Researcher: The target is a periplasmic binding family protein from Methylococcaceae: MKRLLVLGLTAALMPFSIAWADLYIIANKDLPATQLDKEDIAAIYLLKKKHWENGDDIMPINLPPQADARTRFTAEIFDSTPDKLGSYWDKMLFKGETPPVTQNSEQAVILFVERIKGAIGYVETKPQSPQIKVLQQFSSK

The starting nanobody, numbered sequentially along the chain, is: QVQLVESGGGLVQVGGSLRLSCVVSGSLFRLFDIGWYRQAPGKRREMVADITSGGDTNYAGSVKGRFTISRDNAKKTSYLQMNNVKPEDTGVYYCRLDLIDDYWGQGTQVTVSS

Predicted complex (target, then binder):
Amino acid sequence: MKRLLVLGLTAALMPFSIAWADLYIIANKDLPATQLDKEDIAAIYLLKKKHWENGDDIMPINLPPQADARTRFTAEIFDSTPDKLGSYWDKMLFKGETPPVTQNSEQAVILFVERIKGAIGYVETKPQSPQIKVLQQFSSK
Amino acid sequence: QVQLVESGGGLVQVGGSLRLSCVVSGSLFRLFDIGWYRQAPGKRREMVADITSGGDTNYAGSVKGRFTISRDNAKKTSYLQMNNVKPEDTGVYYCRLDLIDDYWGQGTQVTVSS
């Protein structure tokens, strides 16, 4: 009589993690800018800065207001929510300025930035493309 | 978080002068137009002066020639110089960043006494 006591209860305690991703500000690898601060990014997305240092047009790319990355971007850059910038954009539209163009997904933003040298976008998933560089990263923490 | 703090209010005699300050915390100050507003008891809040990010100024007719708005981007501060004050200048004075409607200061009381 050999009693094999197999006490192998490894409870993998998976702690509940708040999965806040980093936010990446991305551009084409050939863009002359190497890093942007928060104020630079704000100026670009408000259309107050319209040209890169080499004279190329800046093309800021947005995501839909309800996208997680859009909410994160707006909180990070403007300390606000997308709906609270509506009055600013109503005033800008009255002056003949249109908001940054919206792409439907982070993948679409990545594809746009890969192809358009003056484009800037934001994503929560770090891009793996050699055609893209990161101009700024904001930690989830 | 962006916060705006007005200061420099108080009691001033008719014909006197007072300088109000608005200090802004955060990185947004340089990018936006700044407005000064006032509200007297029982009246609507009204524009007093504004200054654009580029430095262009605009004044309400009731204060033109008496008040001067300015900004110092390095100090993240707007100033409202009030000269030759009148009893009608009495009220709570507010500063505002013209981006988001929720970006108001707490206000500073100005009382003009005869």

Modeller: Every structure and every effect on binding here is a computed prediction, not a measurement.

Researcher: Is Leu99→Phe + Tyr103→Arg, in the binder's CDR3, harmful or helpful to the complex?

Modeller: Neither; the prediction is roughly neutral. Phe99 keeps leucine's contact with the target's Tyr88 but leaves Leu85, and Arg103 drops tyrosine's hydrogen bond to the target's Asp79 backbone. Those contacts seem dispensable here. The starting design remains the incumbent.

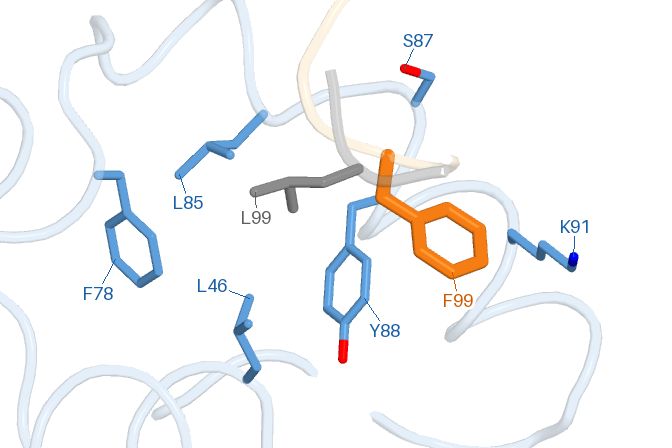
Leu99→Phe near the target's Leu85 and Tyr88, with the old side chain gray, the new one orange and target residues blue. In every panel, a dashed line is a polar contact in that particular model; the description keeps to bonds found in a majority of the models.

Researcher: With Asp102→Glu, also in CDR3, is binding tightened or loosened?

Modeller: Seemingly neither, as modelled. The longer acid rests against the target's Lys84 instead of forming a salt bridge, and the binder's Val2 and Arg30 lose some contact. The bridge apparently matters little, and the incumbent stays.

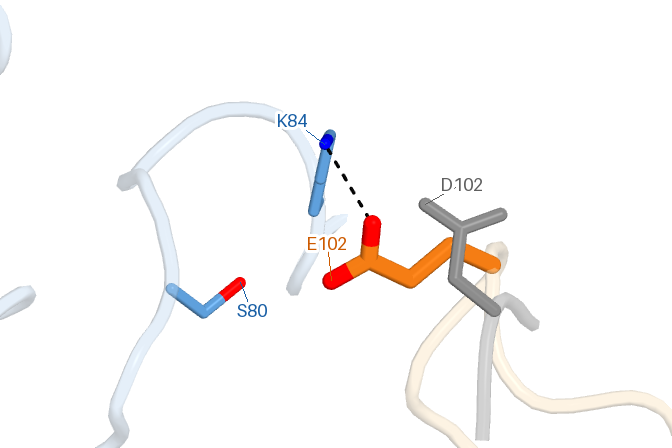
Asp102→Glu beside the target's Ser80 and Lys84.

Researcher: I'm worried Leu31→Phe + Phe32→Leu in CDR1 might wreck binding. Should I be?

Modeller: Yes, binding is predicted to worsen, so the pair is dropped. Leu31 lay against the target's Glu39, Ala42 and Ala43, and Phe32 against Leu46. The new design cannot be placed reliably. A ring at 31 may crowd that helix, though either mutation could be responsible.

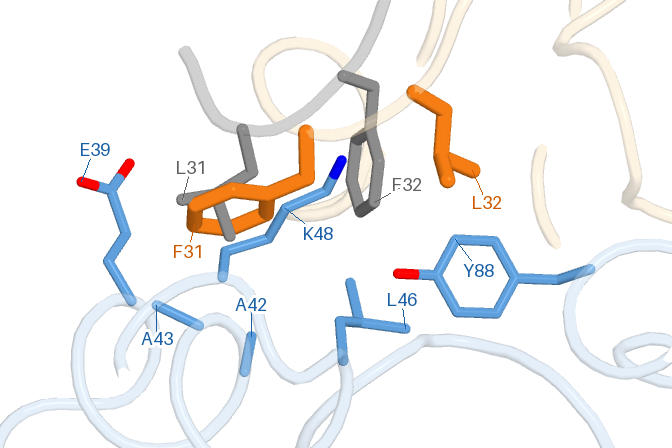
Leu31→Phe + Phe32→Leu near the target's Ala42, Ala43 and Leu46.

Researcher: What's the effect of Phe32→Leu alone?

Modeller: Positive, by prediction, and it becomes the incumbent. Leu32 only grazes the target's Leu46, but the binder's Asp33 gains a salt bridge to the target's Lys91, and Ile100 reaches its Ser80. Removing the ring may let the loops settle better. This also points to Phe31 as the previous design's problem.

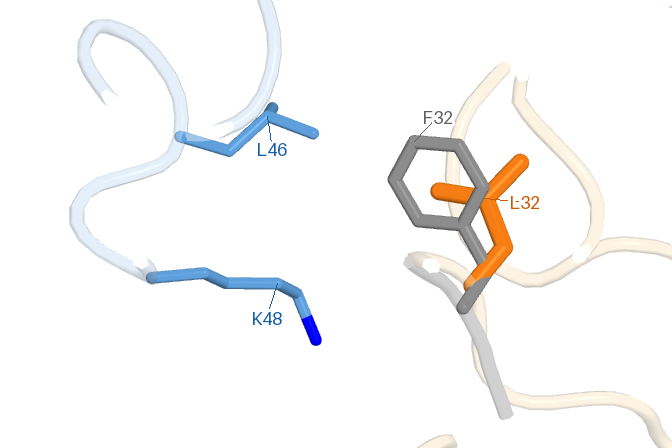
Phe32→Leu beside the target's Leu46 and Lys48.

Researcher: Does Asp33→Phe + Asp101→Leu, across CDR1 and CDR3, help or harm?

Modeller: It is predicted to be very harmful, and is discarded. Asp33 paired with the target's Lys91, while Asp101 hydrogen-bonded to its Ser87 and the Lys84 backbone. No dependable pose remains. Hydrophobic side chains probably suit these polar partners poorly, but the blame cannot be divided.

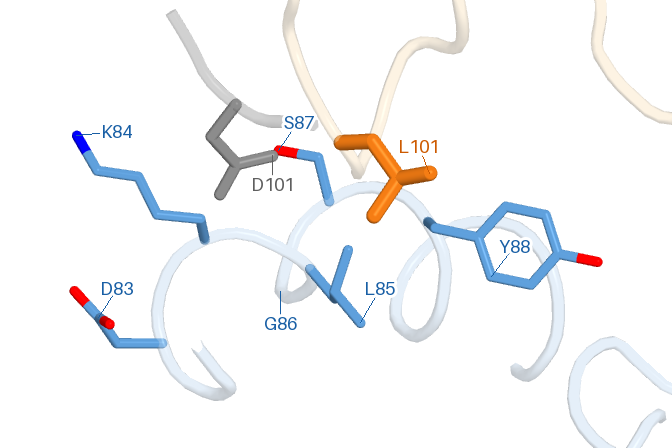
Asp101→Leu, laid onto the earlier design's pose, near the target's Lys84 and Ser87.

Researcher: Does Leu99→Val tighten or loosen binding?

Modeller: Loosens it, by the look of the prediction, so Leu99 stays. Valine still touches the target's Leu85 and Tyr88 and adds Leu46, so the contacts don't explain the decline.

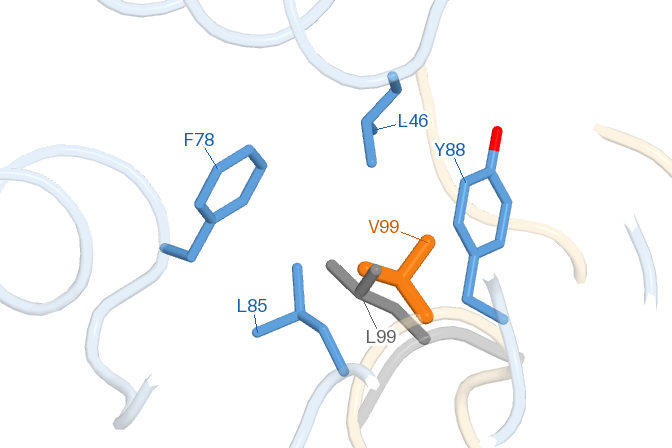
Leu99→Val among the target's Leu46, Leu85 and Tyr88.

Researcher: Should I worry about Leu28→Ile + Leu31→Val in CDR1?

Modeller: No, the pair is expected to enhance binding and becomes the incumbent. Ile28 keeps the target's Ala42 and Phe78 and adds Lys38 and Glu39. Val31 draws back to Ala43, retaining its backbone hydrogen bond to Lys48. The binder's Arg30 also gains a backbone hydrogen bond to Glu39. These branched side chains may together fit the helix more closely.

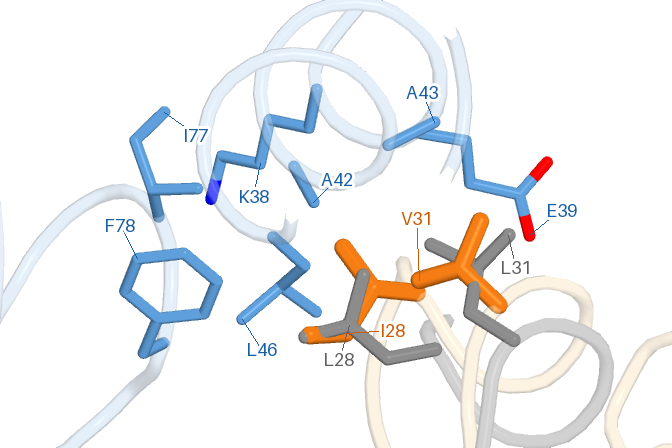
Leu28→Ile + Leu31→Val near the target's Lys38, Glu39, Ala42, Ala43 and Phe78.

Researcher: What does Arg30→Lys + Asp98→Phe do?

Modeller: Negative, as computed, and neither is kept. In CDR1, Lys30 preserves arginine's contacts with the target's Glu39. In CDR3, Phe98 gives up a salt bridge to the target's Lys91 and merely brushes Tyr88, making the lost acid the likelier cause.

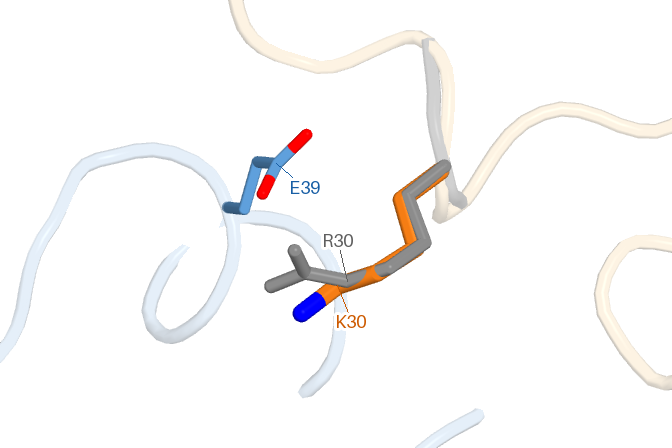
Arg30→Lys beside the target's Glu39.

Researcher: Is Asp33→Tyr + Ile100→Glu harmful or helpful?

Modeller: Very harmful in the prediction; the incumbent stands. Asp33 had been pairing with the target's Lys48, and Ile100 lay against its Ser80. The new design has no trustworthy placement. Losing that bridge could hurt, as could putting a charge near the target's hydrophobic Phe78 and Leu85.

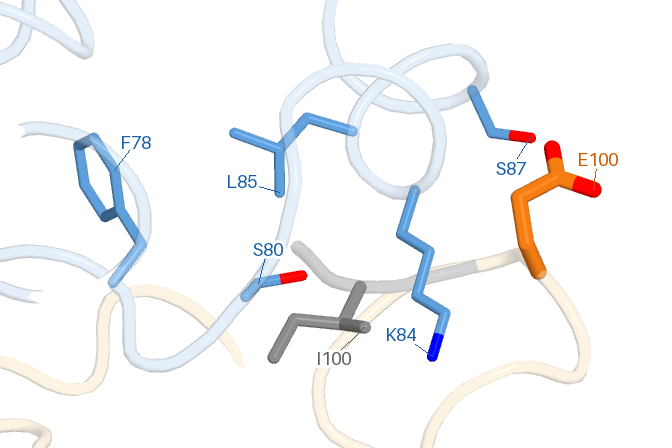
Ile100→Glu, laid onto the earlier design's pose, near the target's Phe78, Ser80 and Leu85.

Researcher: With Val31→Asn + Ser53→Trp, is binding tighter or looser?

Modeller: Much looser, as predicted, so both are dropped. Val31 sat on the target's Ala43, and Ser53, in CDR2, hydrogen-bonded to its Lys48. The pose is now uncertain. A polar amide on a nonpolar spot and a bulky ring replacing a small hydroxyl are both plausible causes.

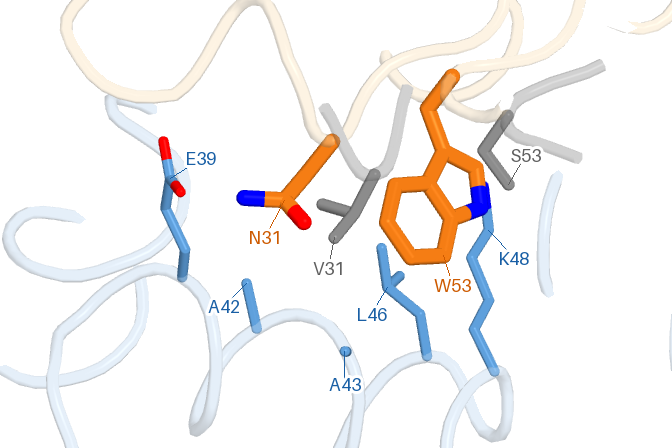
Val31→Asn + Ser53→Trp near the target's Ala43 and Lys48.

Researcher: Might Leu99→Val + Ile100→Leu + Asp102→Tyr + Tyr103→Leu wreck binding?

Modeller: No, predicted binding improves greatly, and this is the new incumbent. Asp102 had no stable partner by now, whereas Tyr102 hydrogen-bonds to the target's Ser80 and lies against Lys84. Val99 keeps the target's Leu46 and Tyr88 while releasing Phe78 and Leu85, which Leu100 lightly touches. Position 103 stays out of contact, and the binder's Asp98 shifts its salt bridge from Lys91 to Lys48.

Tyrosine's ring and hydroxyl look well suited, but no single mutation can take the credit. Val99 was unfavorable alone in an earlier design, so context seems to matter.

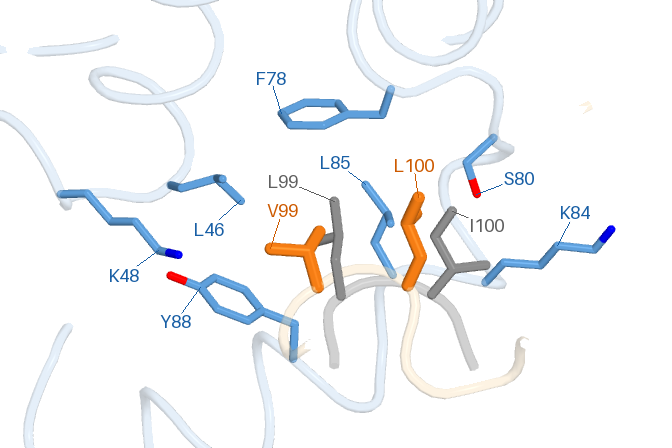
Leu99→Val + Ile100→Leu near the target's Leu46, Phe78, Leu85 and Tyr88.

Researcher: What's the effect of Val31→Asn + Asp98→Ala?

Modeller: Strongly negative, by prediction, and the incumbent holds. Asn31 adds hydrogen bonds to the target's Glu39, but its backbone bond to Lys48 disappears, as does the salt bridge from the binder's Arg30 to Glu39. Ala98 loses the target's Lys48 and Lys91. The new hydrogen bonds apparently cannot repay those losses.

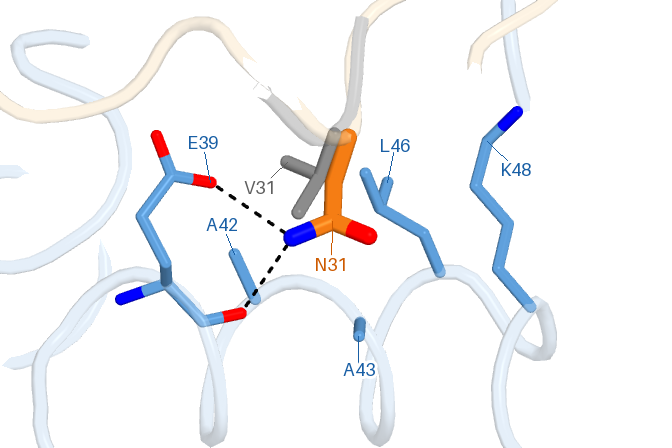
Val31→Asn near the target's Glu39, Ala43 and Lys48.

Researcher: Does Phe29→Leu + Asp33→Glu + Ser53→Gly + Tyr102→Glu harm or help?

Modeller: It is predicted to do severe harm and is rejected. Leu29 and Gly53 lose faint contacts with the target's Glu39 and Lys48, respectively. Glu33 keeps the charge but no longer bridges to Lys48. Glu102 loses the target's Ser80 and hardly meets Lys84. The changes at 33 and 102 seem costliest, though neither is isolated.

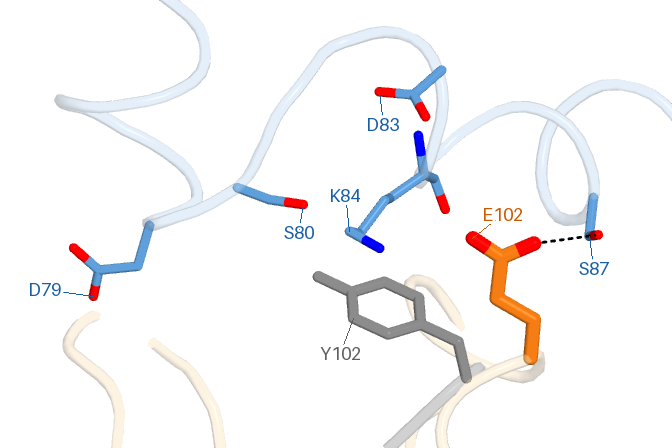
Tyr102→Glu near the target's Ser80 and Lys84.

Researcher: Is binding tightened or loosened by Val99→Ile + Tyr102→Lys?

Modeller: Loosened, going by the prediction, so neither carries forward. Ile99 adds the target's Leu85 to Leu46 and Tyr88, but Lys102 loses both Ser80 and Lys84. The missing ring and a like charge near Lys84 may outweigh the extra packing.

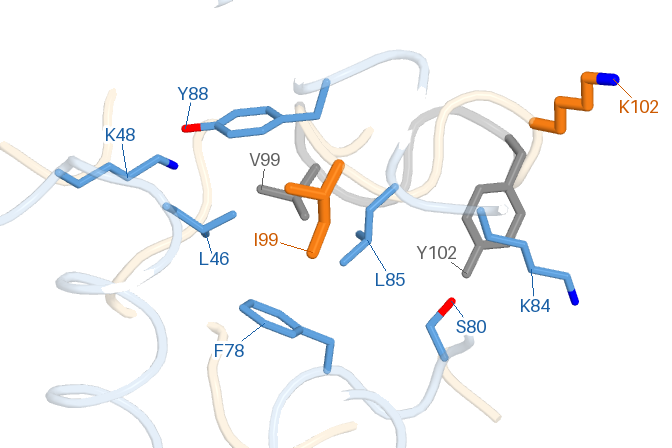
Val99→Ile + Tyr102→Lys near the target's Leu46, Ser80, Lys84, Leu85 and Tyr88.

Researcher: Should I be worried about Arg30→Lys by itself?

Modeller: No, predicted binding is about the same, and the incumbent keeps Arg30. Arginine bridges to the target's Asp37 and Glu39. Lysine loses Asp37 and a backbone hydrogen bond but keeps the Glu39 bridge, which seems sufficient. That supports suspecting Phe98 in the earlier pair.

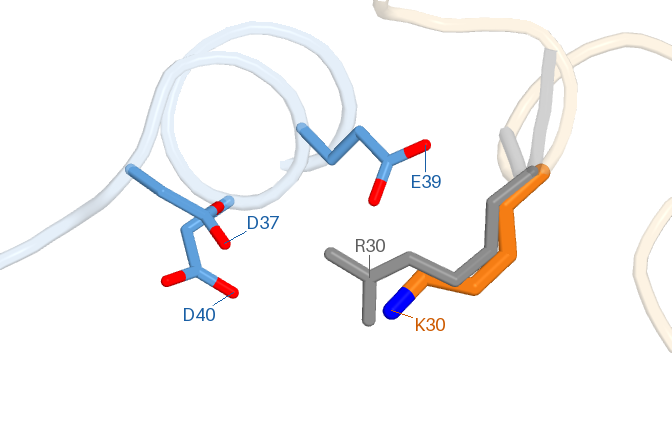
Arg30→Lys beside the target's Asp37 and Glu39.

Researcher: And the effect of restoring the original residue with Val31→Leu?

Modeller: Strongly negative, as modelled, so Val31 stays. Leucine keeps valine's contacts and adds the target's Ala42, but the binder's Ile28 loses Lys38, Glu39 and Ala42. The longer side chain appears to displace its neighbor from the helix.

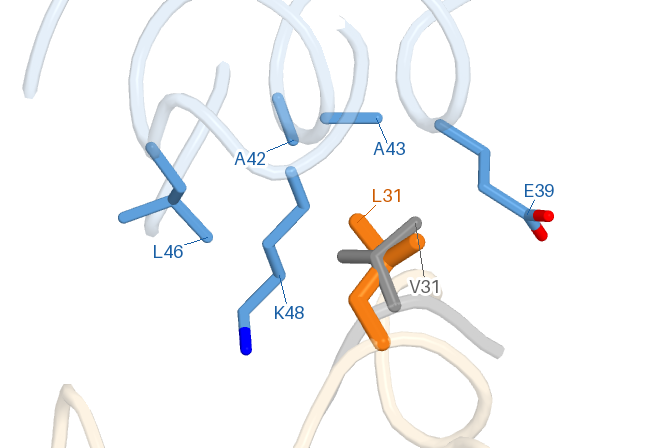
Val31→Leu near the target's Glu39, Ala42 and Ala43.

Researcher: Is Asp98→Tyr + Val99→Leu harmful or helpful?

Modeller: Harmful, by prediction, and it is not kept. Leu99 adds the target's Phe78 and Leu85, but Tyr98 forfeits the Lys48 salt bridge and the backbone hydrogen bond to Lys91. Broader packing probably cannot replace the acid.

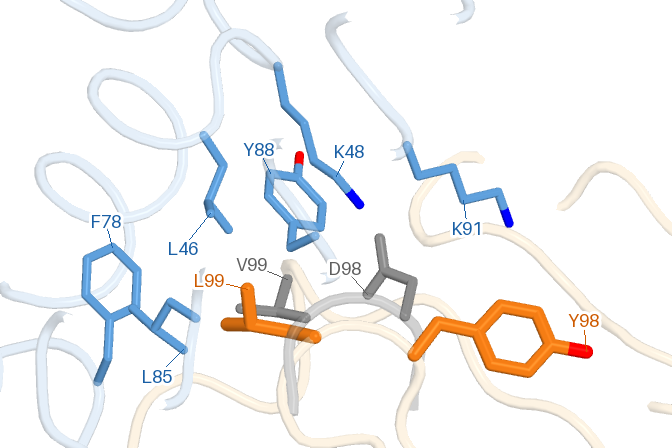
Asp98→Tyr + Val99→Leu near the target's Lys48, Phe78, Leu85 and Lys91.

Researcher: Which design is best overall?

Modeller: The incumbent, carrying Leu28→Ile + Leu31→Val + Phe32→Leu + Leu99→Val + Ile100→Leu + Asp102→Tyr + Tyr103→Leu. It is predicted to bind far better than the start, with a confidently modelled interface.

Its sequence is: QVQLVESGGGLVQVGGSLRLSCVVSGSIFRVLDIGWYRQAPGKRREMVADITSGGDTNYAGSVKGRFTISRDNAKKTSYLQMNNVKPEDTGVYYCRLDVLDYLWGQGTQVTVSS

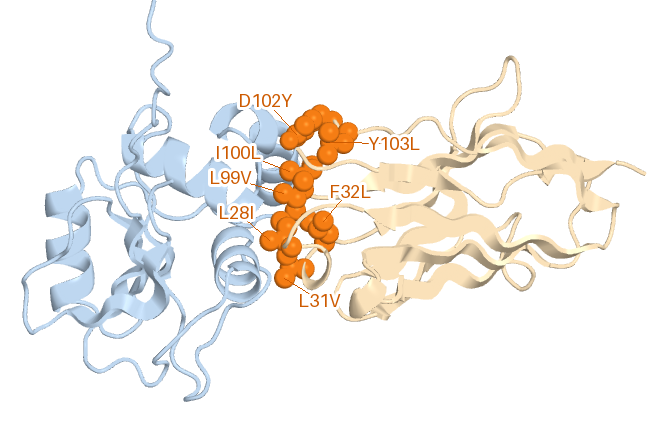
The final complex, with the target pale blue, the binder pale orange and side chains that differ from the start as orange spheres.

Researcher: So what does this target want from a binder?

Modeller: In CDR1, the predictions favor compact hydrophobic residues: Ile28 against the target's Ala42 and Phe78, Val31 on its Ala43, and leucine over phenylalanine at 32. Either arginine or lysine at 30 suits the target's Glu39.

They also favor aspartates at binder positions 33, 98 and 101, facing the target's Lys48, Lys91 and Ser87. Every design replacing one fared worse, although always alongside other mutations. In CDR3, the favored combination places Val99 on the target's Leu46 and Tyr88, with Leu100 beside it and Tyr102 against the target's Ser80 and Lys84.

The predictions argue against larger or polar side chains at 31, swapping Tyr102 for a charged residue, and trading the aspartates for extra hydrophobic contact.